Changes to a minibinder against lactate dehydrogenase

The target was lactate dehydrogenase from Acetobacteraceae.

Target sequence: MPQPAGETILAIVPAAADLKAAIEAQGHRVIDLSIQPEGPVPGFRVLLGTAMAGASAETFARFPDARLLASMGTGLDRIDLDAARARGIAVLNTPDVLTEDTADFAIALLYGIARRVVEADAFVRSGAWAKGRLSPSTRLIGKTCGIFGLGKIGQAVARRAQGIGMSVIWSGPRPKPGVAWPYVADLATMVEQCDVLVLTCPGGAETDRIIDAAMLQRLGPKGFLINIARGTVVDEPALVAALKAGTIRGAATDVFRSEPVPDPAMLEAPNLVVAPHYATVTHETRADMIAMLADGISAFAAGRPHHDATKG

Starting binder: MKLKDFLKKVKKEGMYPEEVFELLEKFAYVRYDEDDELTDEELKDLIVEFEFWAFAILEGKSIFEQ

Folding the sequences together gives this model.
Amino acid sequence: MPQPAGETILAIVPAAADLKAAIEAQGHRVIDLSIQPEGPVPGFRVLLGTAMAGASAETFARFPDARLLASMGTGLDRIDLDAARARGIAVLNTPDVLTEDTADFAIALLYGIARRVVEADAFVRSGAWAKGRLSPSTRLIGKTCGIFGLGKIGQAVARRAQGIGMSVIWSGPRPKPGVAWPYVADLATMVEQCDVLVLTCPGGAETDRIIDAAMLQRLGPKGFLINIARGTVVDEPALVAALKAGTIRGAATDVFRSEPVPDPAMLEAPNLVVAPHYATVTHETRADMIAMLADGISAFAAGRPHHDATKG
Amino acid sequence: MKLKDFLKKVKKEGMYPEEVFELLEKFAYVRYDEDDELTDEELKDLIVEFEFWAFAILEGKSIFEQ
């Protein structure tokens, strides 16, 4: 195939050096948004943005020649897709690249808390091993893993939990046809039946603090809570109290209500493994996202088919 | 330019929705004082590092509903 003419791309949010380099290696040029007077900025067919910045109707109006928004990230919540469609602007995001790594990290957190990996490492490094033994951890094989939220990430966690010899049940607002695992419509009922509760549900008002003191009581003194969803899903004071009282055996969380500065009570809680919203952060995920954007921009430039979030 | 003046420009230009901008302010003020003079490259790096850090903190249904 002949090499198409490159695009001159306007980065409407400063672009990371590796993303810029990958795009330019395909024959394009990325120009950082300079501070511009208010009003239209013509002359750019391709805008480069991020899921964090998004693009409003006002954003699209500012760039009258835009035909493509290449957006780093999966999220579309901050992009006005109706405004993009109305102006004939395709939206290229990075769907589905986060699923497997996020599910892997849920399992890492589960083993981390159940097998006391963080404590075991510290036990050796501190010299405490010469003076005693670390008390036993918890076997996972044969235990029940309850999953709250069975989207792509939830299903990826379910496959992994099943693969390590756990039984899987799940809950969510509606049953899903064609899934292999039993559905339990009532969340409280599911939580009573599980040894491990993994949260993979969306954030928002319907899940705000849904894991409260009563739910933690139902999980019970042999139960583990794993949160890779959103900090808002858990009542953090209730979690801290449950961990202190032994109401549950332990928890692991990658997310917090007050990121990036967690409530100090969470950091001081016993039997809690913490991570810094890290589930999606791998070299491979980042490389995949970069390649997807660079390849999609090149497909657009050549008039070839490319992913377009405005088309569902 | 002073960090505070840069952040005022970011807000005025509407680079981010309000709730995201508030997170950027917290991120920035953990690292610098408001009157610190930053070069253009340092200011770009601040935004890039914020995006790295905040990428995973995205709120919403899209990642968990797919």

All structures and binding effects described here were computed, not measured.

Step 1 tried E13I in the binder's first helix, where the glutamate formed a salt bridge with target R62. Predicted affinity decreased sharply, and the variant could not be placed reliably on the target. Losing the charge pair with nothing to compensate may have contributed.

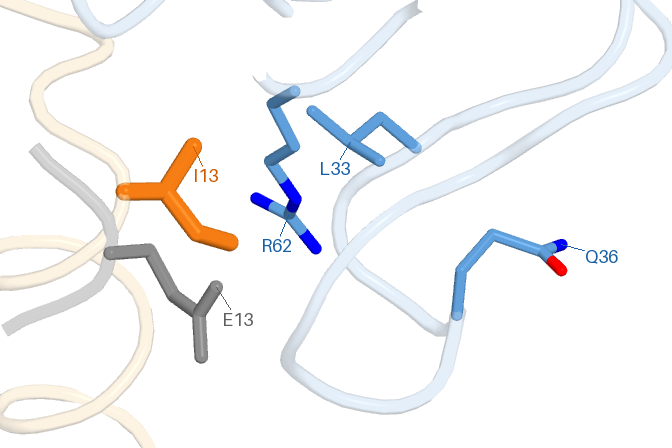
E13I near target L33, Q36 and R62, with the old side chain gray, the new one orange and target residues blue. The close-ups each come from a single predicted structure, whose polar contacts are dashed; the description keeps to bonds found in a majority of the models.

Step 2 returned to the starting binder and made L58F in the third helix, where the leucine rested on target M52. The change was predicted to be strongly beneficial and was kept. The phenylalanine still met M52 and added packing and a backbone hydrogen bond with target R78, suggesting that the larger ring filled this site better.

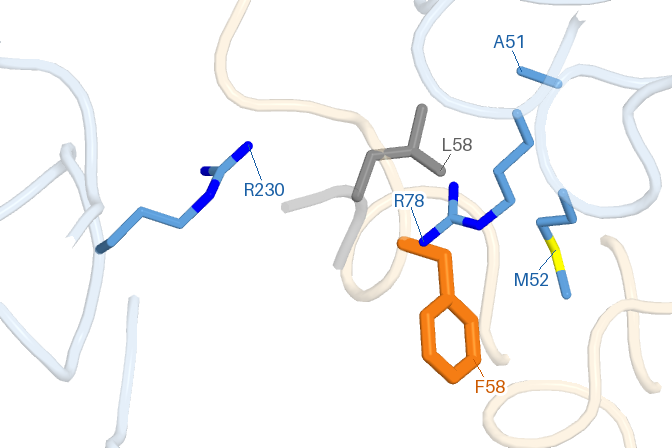
L58F with target M52, R78 and R230.

Step 3 combined M15I, F58Y and I63L. On the target, the methionine had touched V13 and P14, the phenylalanine M52 and R78, and the isoleucine T74 and I153. A large decrease in predicted affinity followed. Binder I15 only grazed the target, Y58 lacked the backbone hydrogen bond to R78, and L63 traded T74 for target L98. Any of these could have been responsible.

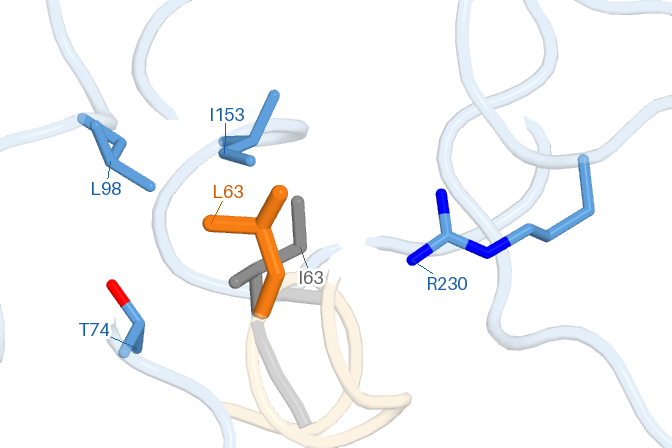
I63L with target T74, L98 and I153.

Step 4 made I57V in the third helix, shortening a side chain that lay against target E259 and P260. This was predicted to be strongly deleterious. Valine kept only the E259 contact, so the missing carbon was probably needed to reach the nonpolar proline ring.

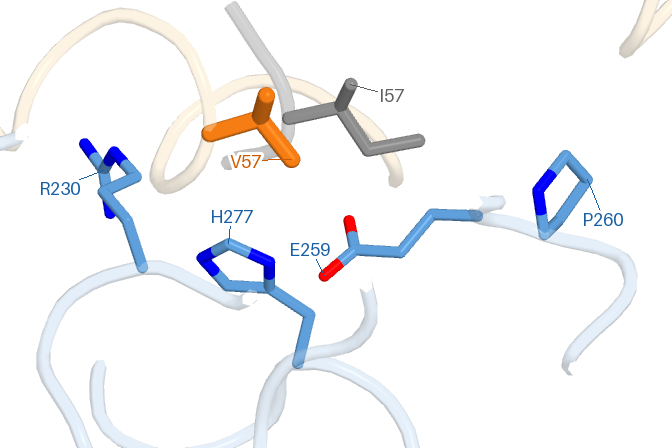
I57V with target E259, P260 and H277.

Step 5 made three loop changes, Y16V, K61E and F64Y. The tyrosine had covered target M52 and A53, the lysine's backbone had bonded to target D77, and the phenylalanine had sat among target I153, T200 to P202 and I228 to R230. Predicted affinity decreased greatly. Binder E61 and Y64 gained polar contacts around R230, but V16 no longer reached M52, and nearby packing thinned. Those losses may have outweighed the gains.

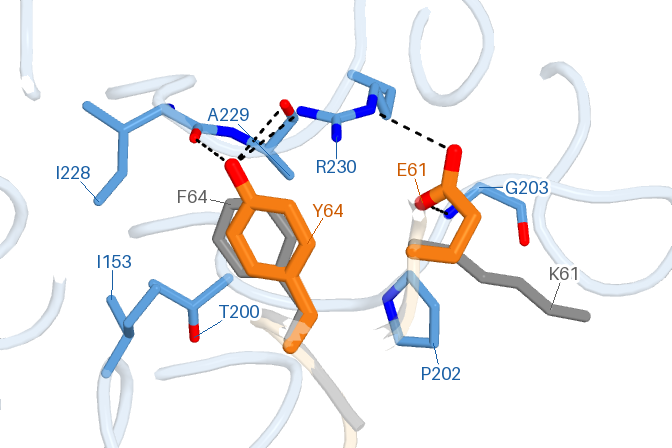
F64Y and K61E with target I153, P202, G203 and R230.

Step 6 tried K9L, M15L and D40M. The lysine had leaned on target I35, the methionine on target V13 and P14, and the aspartate had hydrogen-bonded to target S34. Together they were predicted to be deleterious. Binder L9 still touched I35, but L15 made only faint contact and M40 lost the hydrogen bond, both plausible costs.

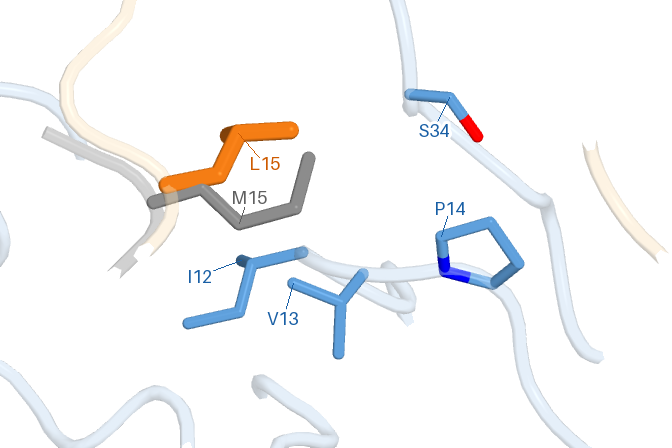
M15L with target I12, V13 and P14.

Step 7 combined E19L, K44V and F50A. Binder E19 had paired with target R78, and F50 had touched target M52. Binder K44 had stretched along target P14 and D32 to S34, bonding to the D32 backbone. Predicted affinity decreased steeply, and no dependable binding arrangement emerged. Removing polar links and aromatic packing together may have left too little to position the binder.

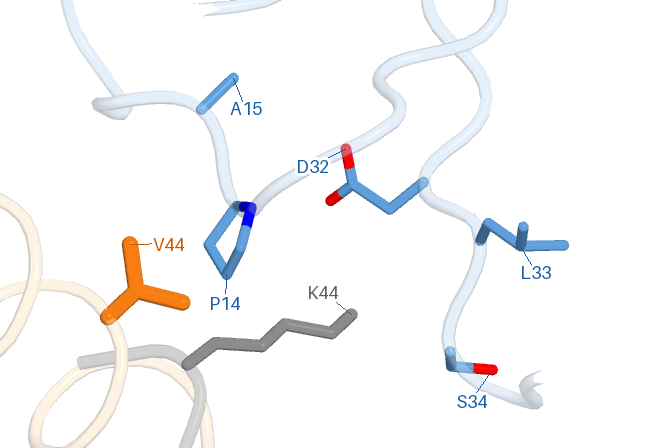
K44V with target P14, D32, L33 and S34.

Step 8 applied just K61E and F64Y to the L58F design, revisiting the lysine beside target D77 and the ring between target I153, P202 and R230. Predicted affinity increased, making this the best design so far. Binder E61 formed a salt bridge with R230 and bonded to the target G203 backbone. Binder Y64 kept most of the ring packing while hydrogen-bonding to R230 and the backbone of target I228 and A229. An acid and a hydroxyl apparently suited this polar site, though their effects were not separated. The comparison also implicated Y16V in step 5.

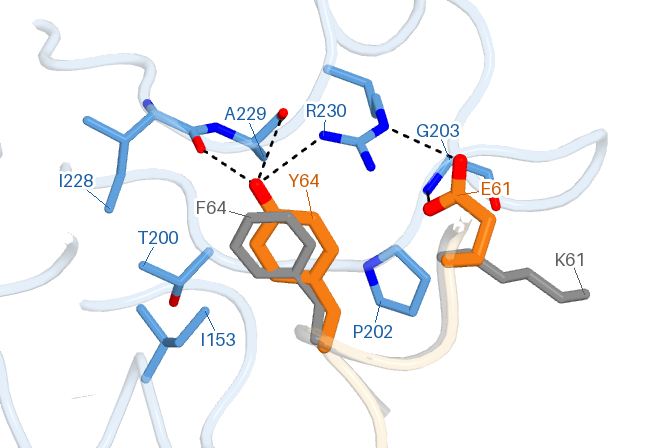
F64Y and K61E with target G203, I228, A229 and R230.

Step 9 paired E13I with E19D. Binder E13 now lay against target Q36 and bonded to its backbone, while E19, in the second helix, only brushed target R78. The pair was predicted to be highly deleterious. The modelled complex was too uncertain for its contacts to explain why.

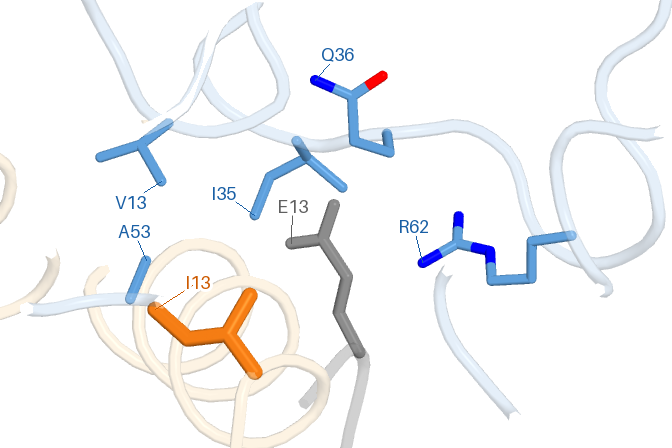
E13I, with the variant laid onto the earlier design's pose, near target I35, Q36 and R62.

Step 10 tried F6Y together with E13I and E19D. The phenylalanine, in the first helix, had rested on target S34 and I35, and the glutamates lay by target Q36 and R78 as before. The set was predicted to be beneficial, and all three changes were carried forward. Binder Y6 hydrogen-bonded to the S34 backbone, I13 settled against target I35 and E38, and D19 formed a salt bridge with R78. Only F6Y distinguished this from step 9, so its hydroxyl may have held the helix where the isoleucine could be useful.

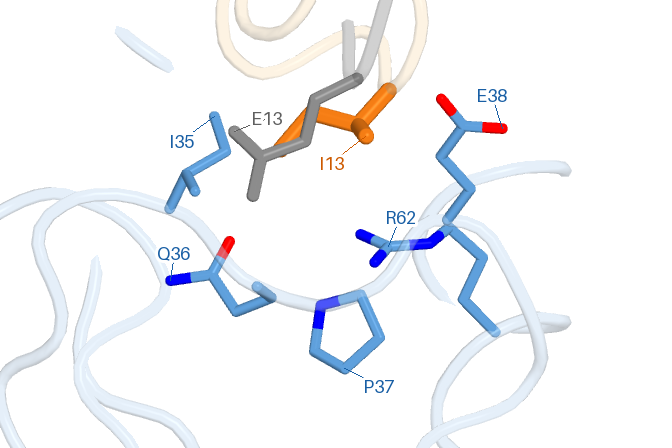
E13I with target I35, Q36 and E38.

Step 11 made G14H at a loop glycine with no lasting target contact. Predicted affinity decreased markedly. The histidine reached target V13 and P14 and hydrogen-bonded to target D32, but binder Y6 lost target S34 and binder I13 lost target E38. Making room for the ring probably displaced the first helix.

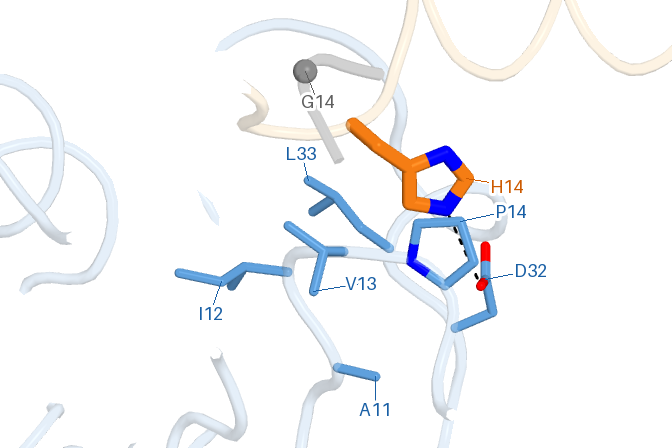
G14H, with the old binder laid onto the new pose, near target V13, P14 and D32.

Step 12 reversed a loop charge with E59K, where the glutamate had lightly touched target T74, G75 and L98. The change was predicted to be deleterious. The lysine gained a backbone bond to G75 and contact with target H277 and T280, but sat close to target R230, which lost its hydrogen bond to binder Y64. Repulsion between the positive charges was a likely cause.

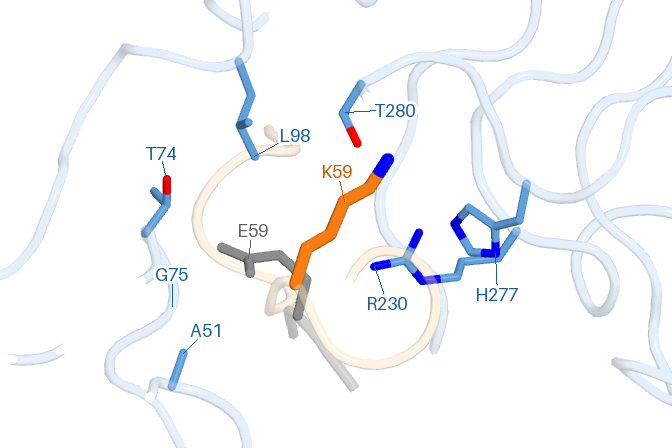
E59K with target G75, R230, H277 and T280.

Step 13 combined V20K and E61K. The valine had skimmed target M52 and R78, while the glutamate had engaged target D77, G203 and R230. Predicted affinity decreased. Binder K20 touched M52 but brought its charge near R78, and K61 lost the salt bridge and hydrogen bonds. Each lysine lay near an arginine, so either could have been costly.

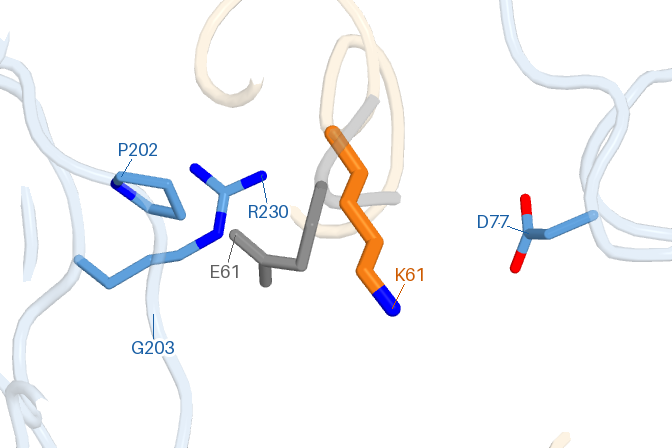
E61K with target D77, G203 and R230.

Step 14 made E61Q, neutralizing the glutamate paired with target R230. This was predicted to be deleterious. Glutamine preserved the hydrogen bonds to target D77 and G203 but not the salt bridge, suggesting that the charge itself mattered, although contacts along the first helix also shifted.

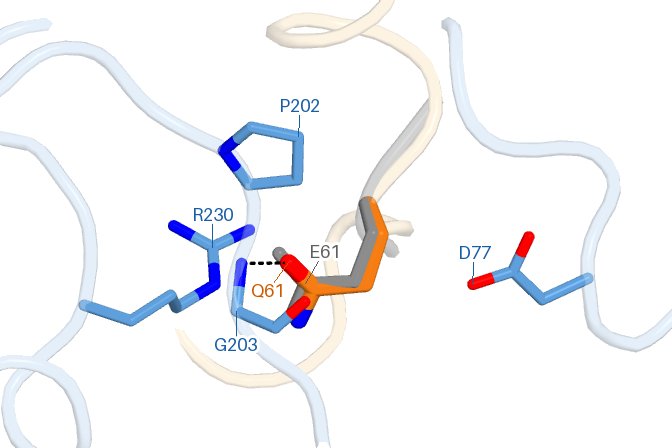
E61Q with target D77, G203 and R230.

Step 15 tried W53Y and E59N. The tryptophan had lain on target P260, and the glutamate had sat loosely by target T74, G75 and L98. The pair was predicted to be roughly neutral and was not kept. Binder Y53 still met P260, and N59 bonded to the T74 and G75 backbone, gains perhaps offset by losses such as the bond from binder Y64 to target R230.

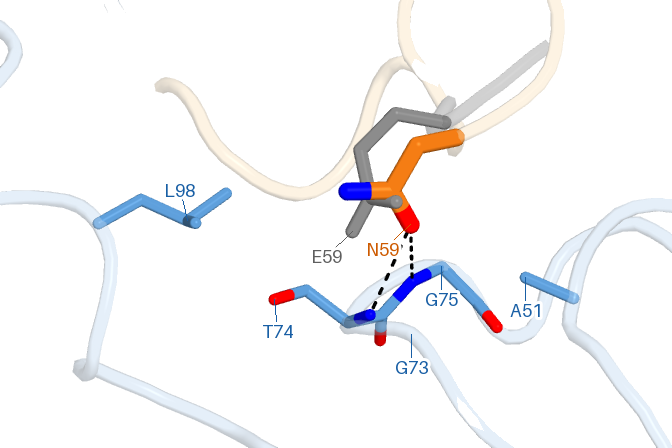
E59N with target G73, T74 and G75.

The best design overall came from step 10 and carried F6Y, E13I, E19D, L58F, K61E and F64Y. Its predicted affinity was greatly increased over the start, and its interface was modelled with confidence.

Final binder: MKLKDYLKKVKKIGMYPEDVFELLEKFAYVRYDEDDELTDEELKDLIVEFEFWAFAIFEGESIYEQ

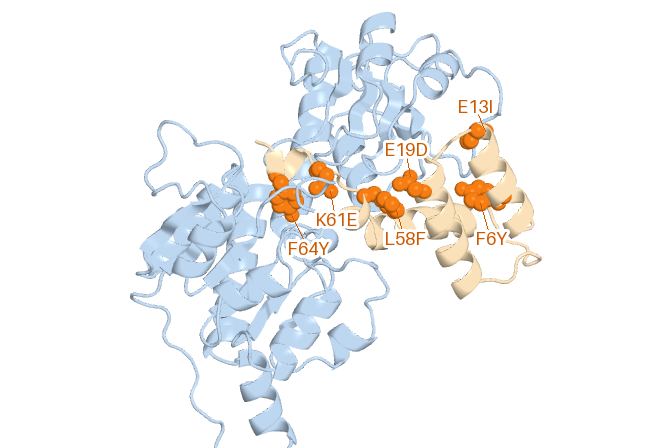
The whole final complex, with the target pale blue, the binder pale orange and side chains that differ from the start as orange spheres.

The predictions favored aromatic rings at binder positions 16 and 58 against target M52, and isoleucine rather than valine at 57 to reach target P260. Around target R230 they favored glutamate at 61 together with tyrosine at 64. Tyrosine at 6, bonded to target S34, was preferred as a set with isoleucine at 13 and aspartate at 19, a pair that fared poorly without it. Keeping binder M15, D40, K44 and F50 was supported only by grouped changes. The predictions argued against replacing binder G14 with a bulky residue and against placing positive charges near target R230 or, less certainly, R78.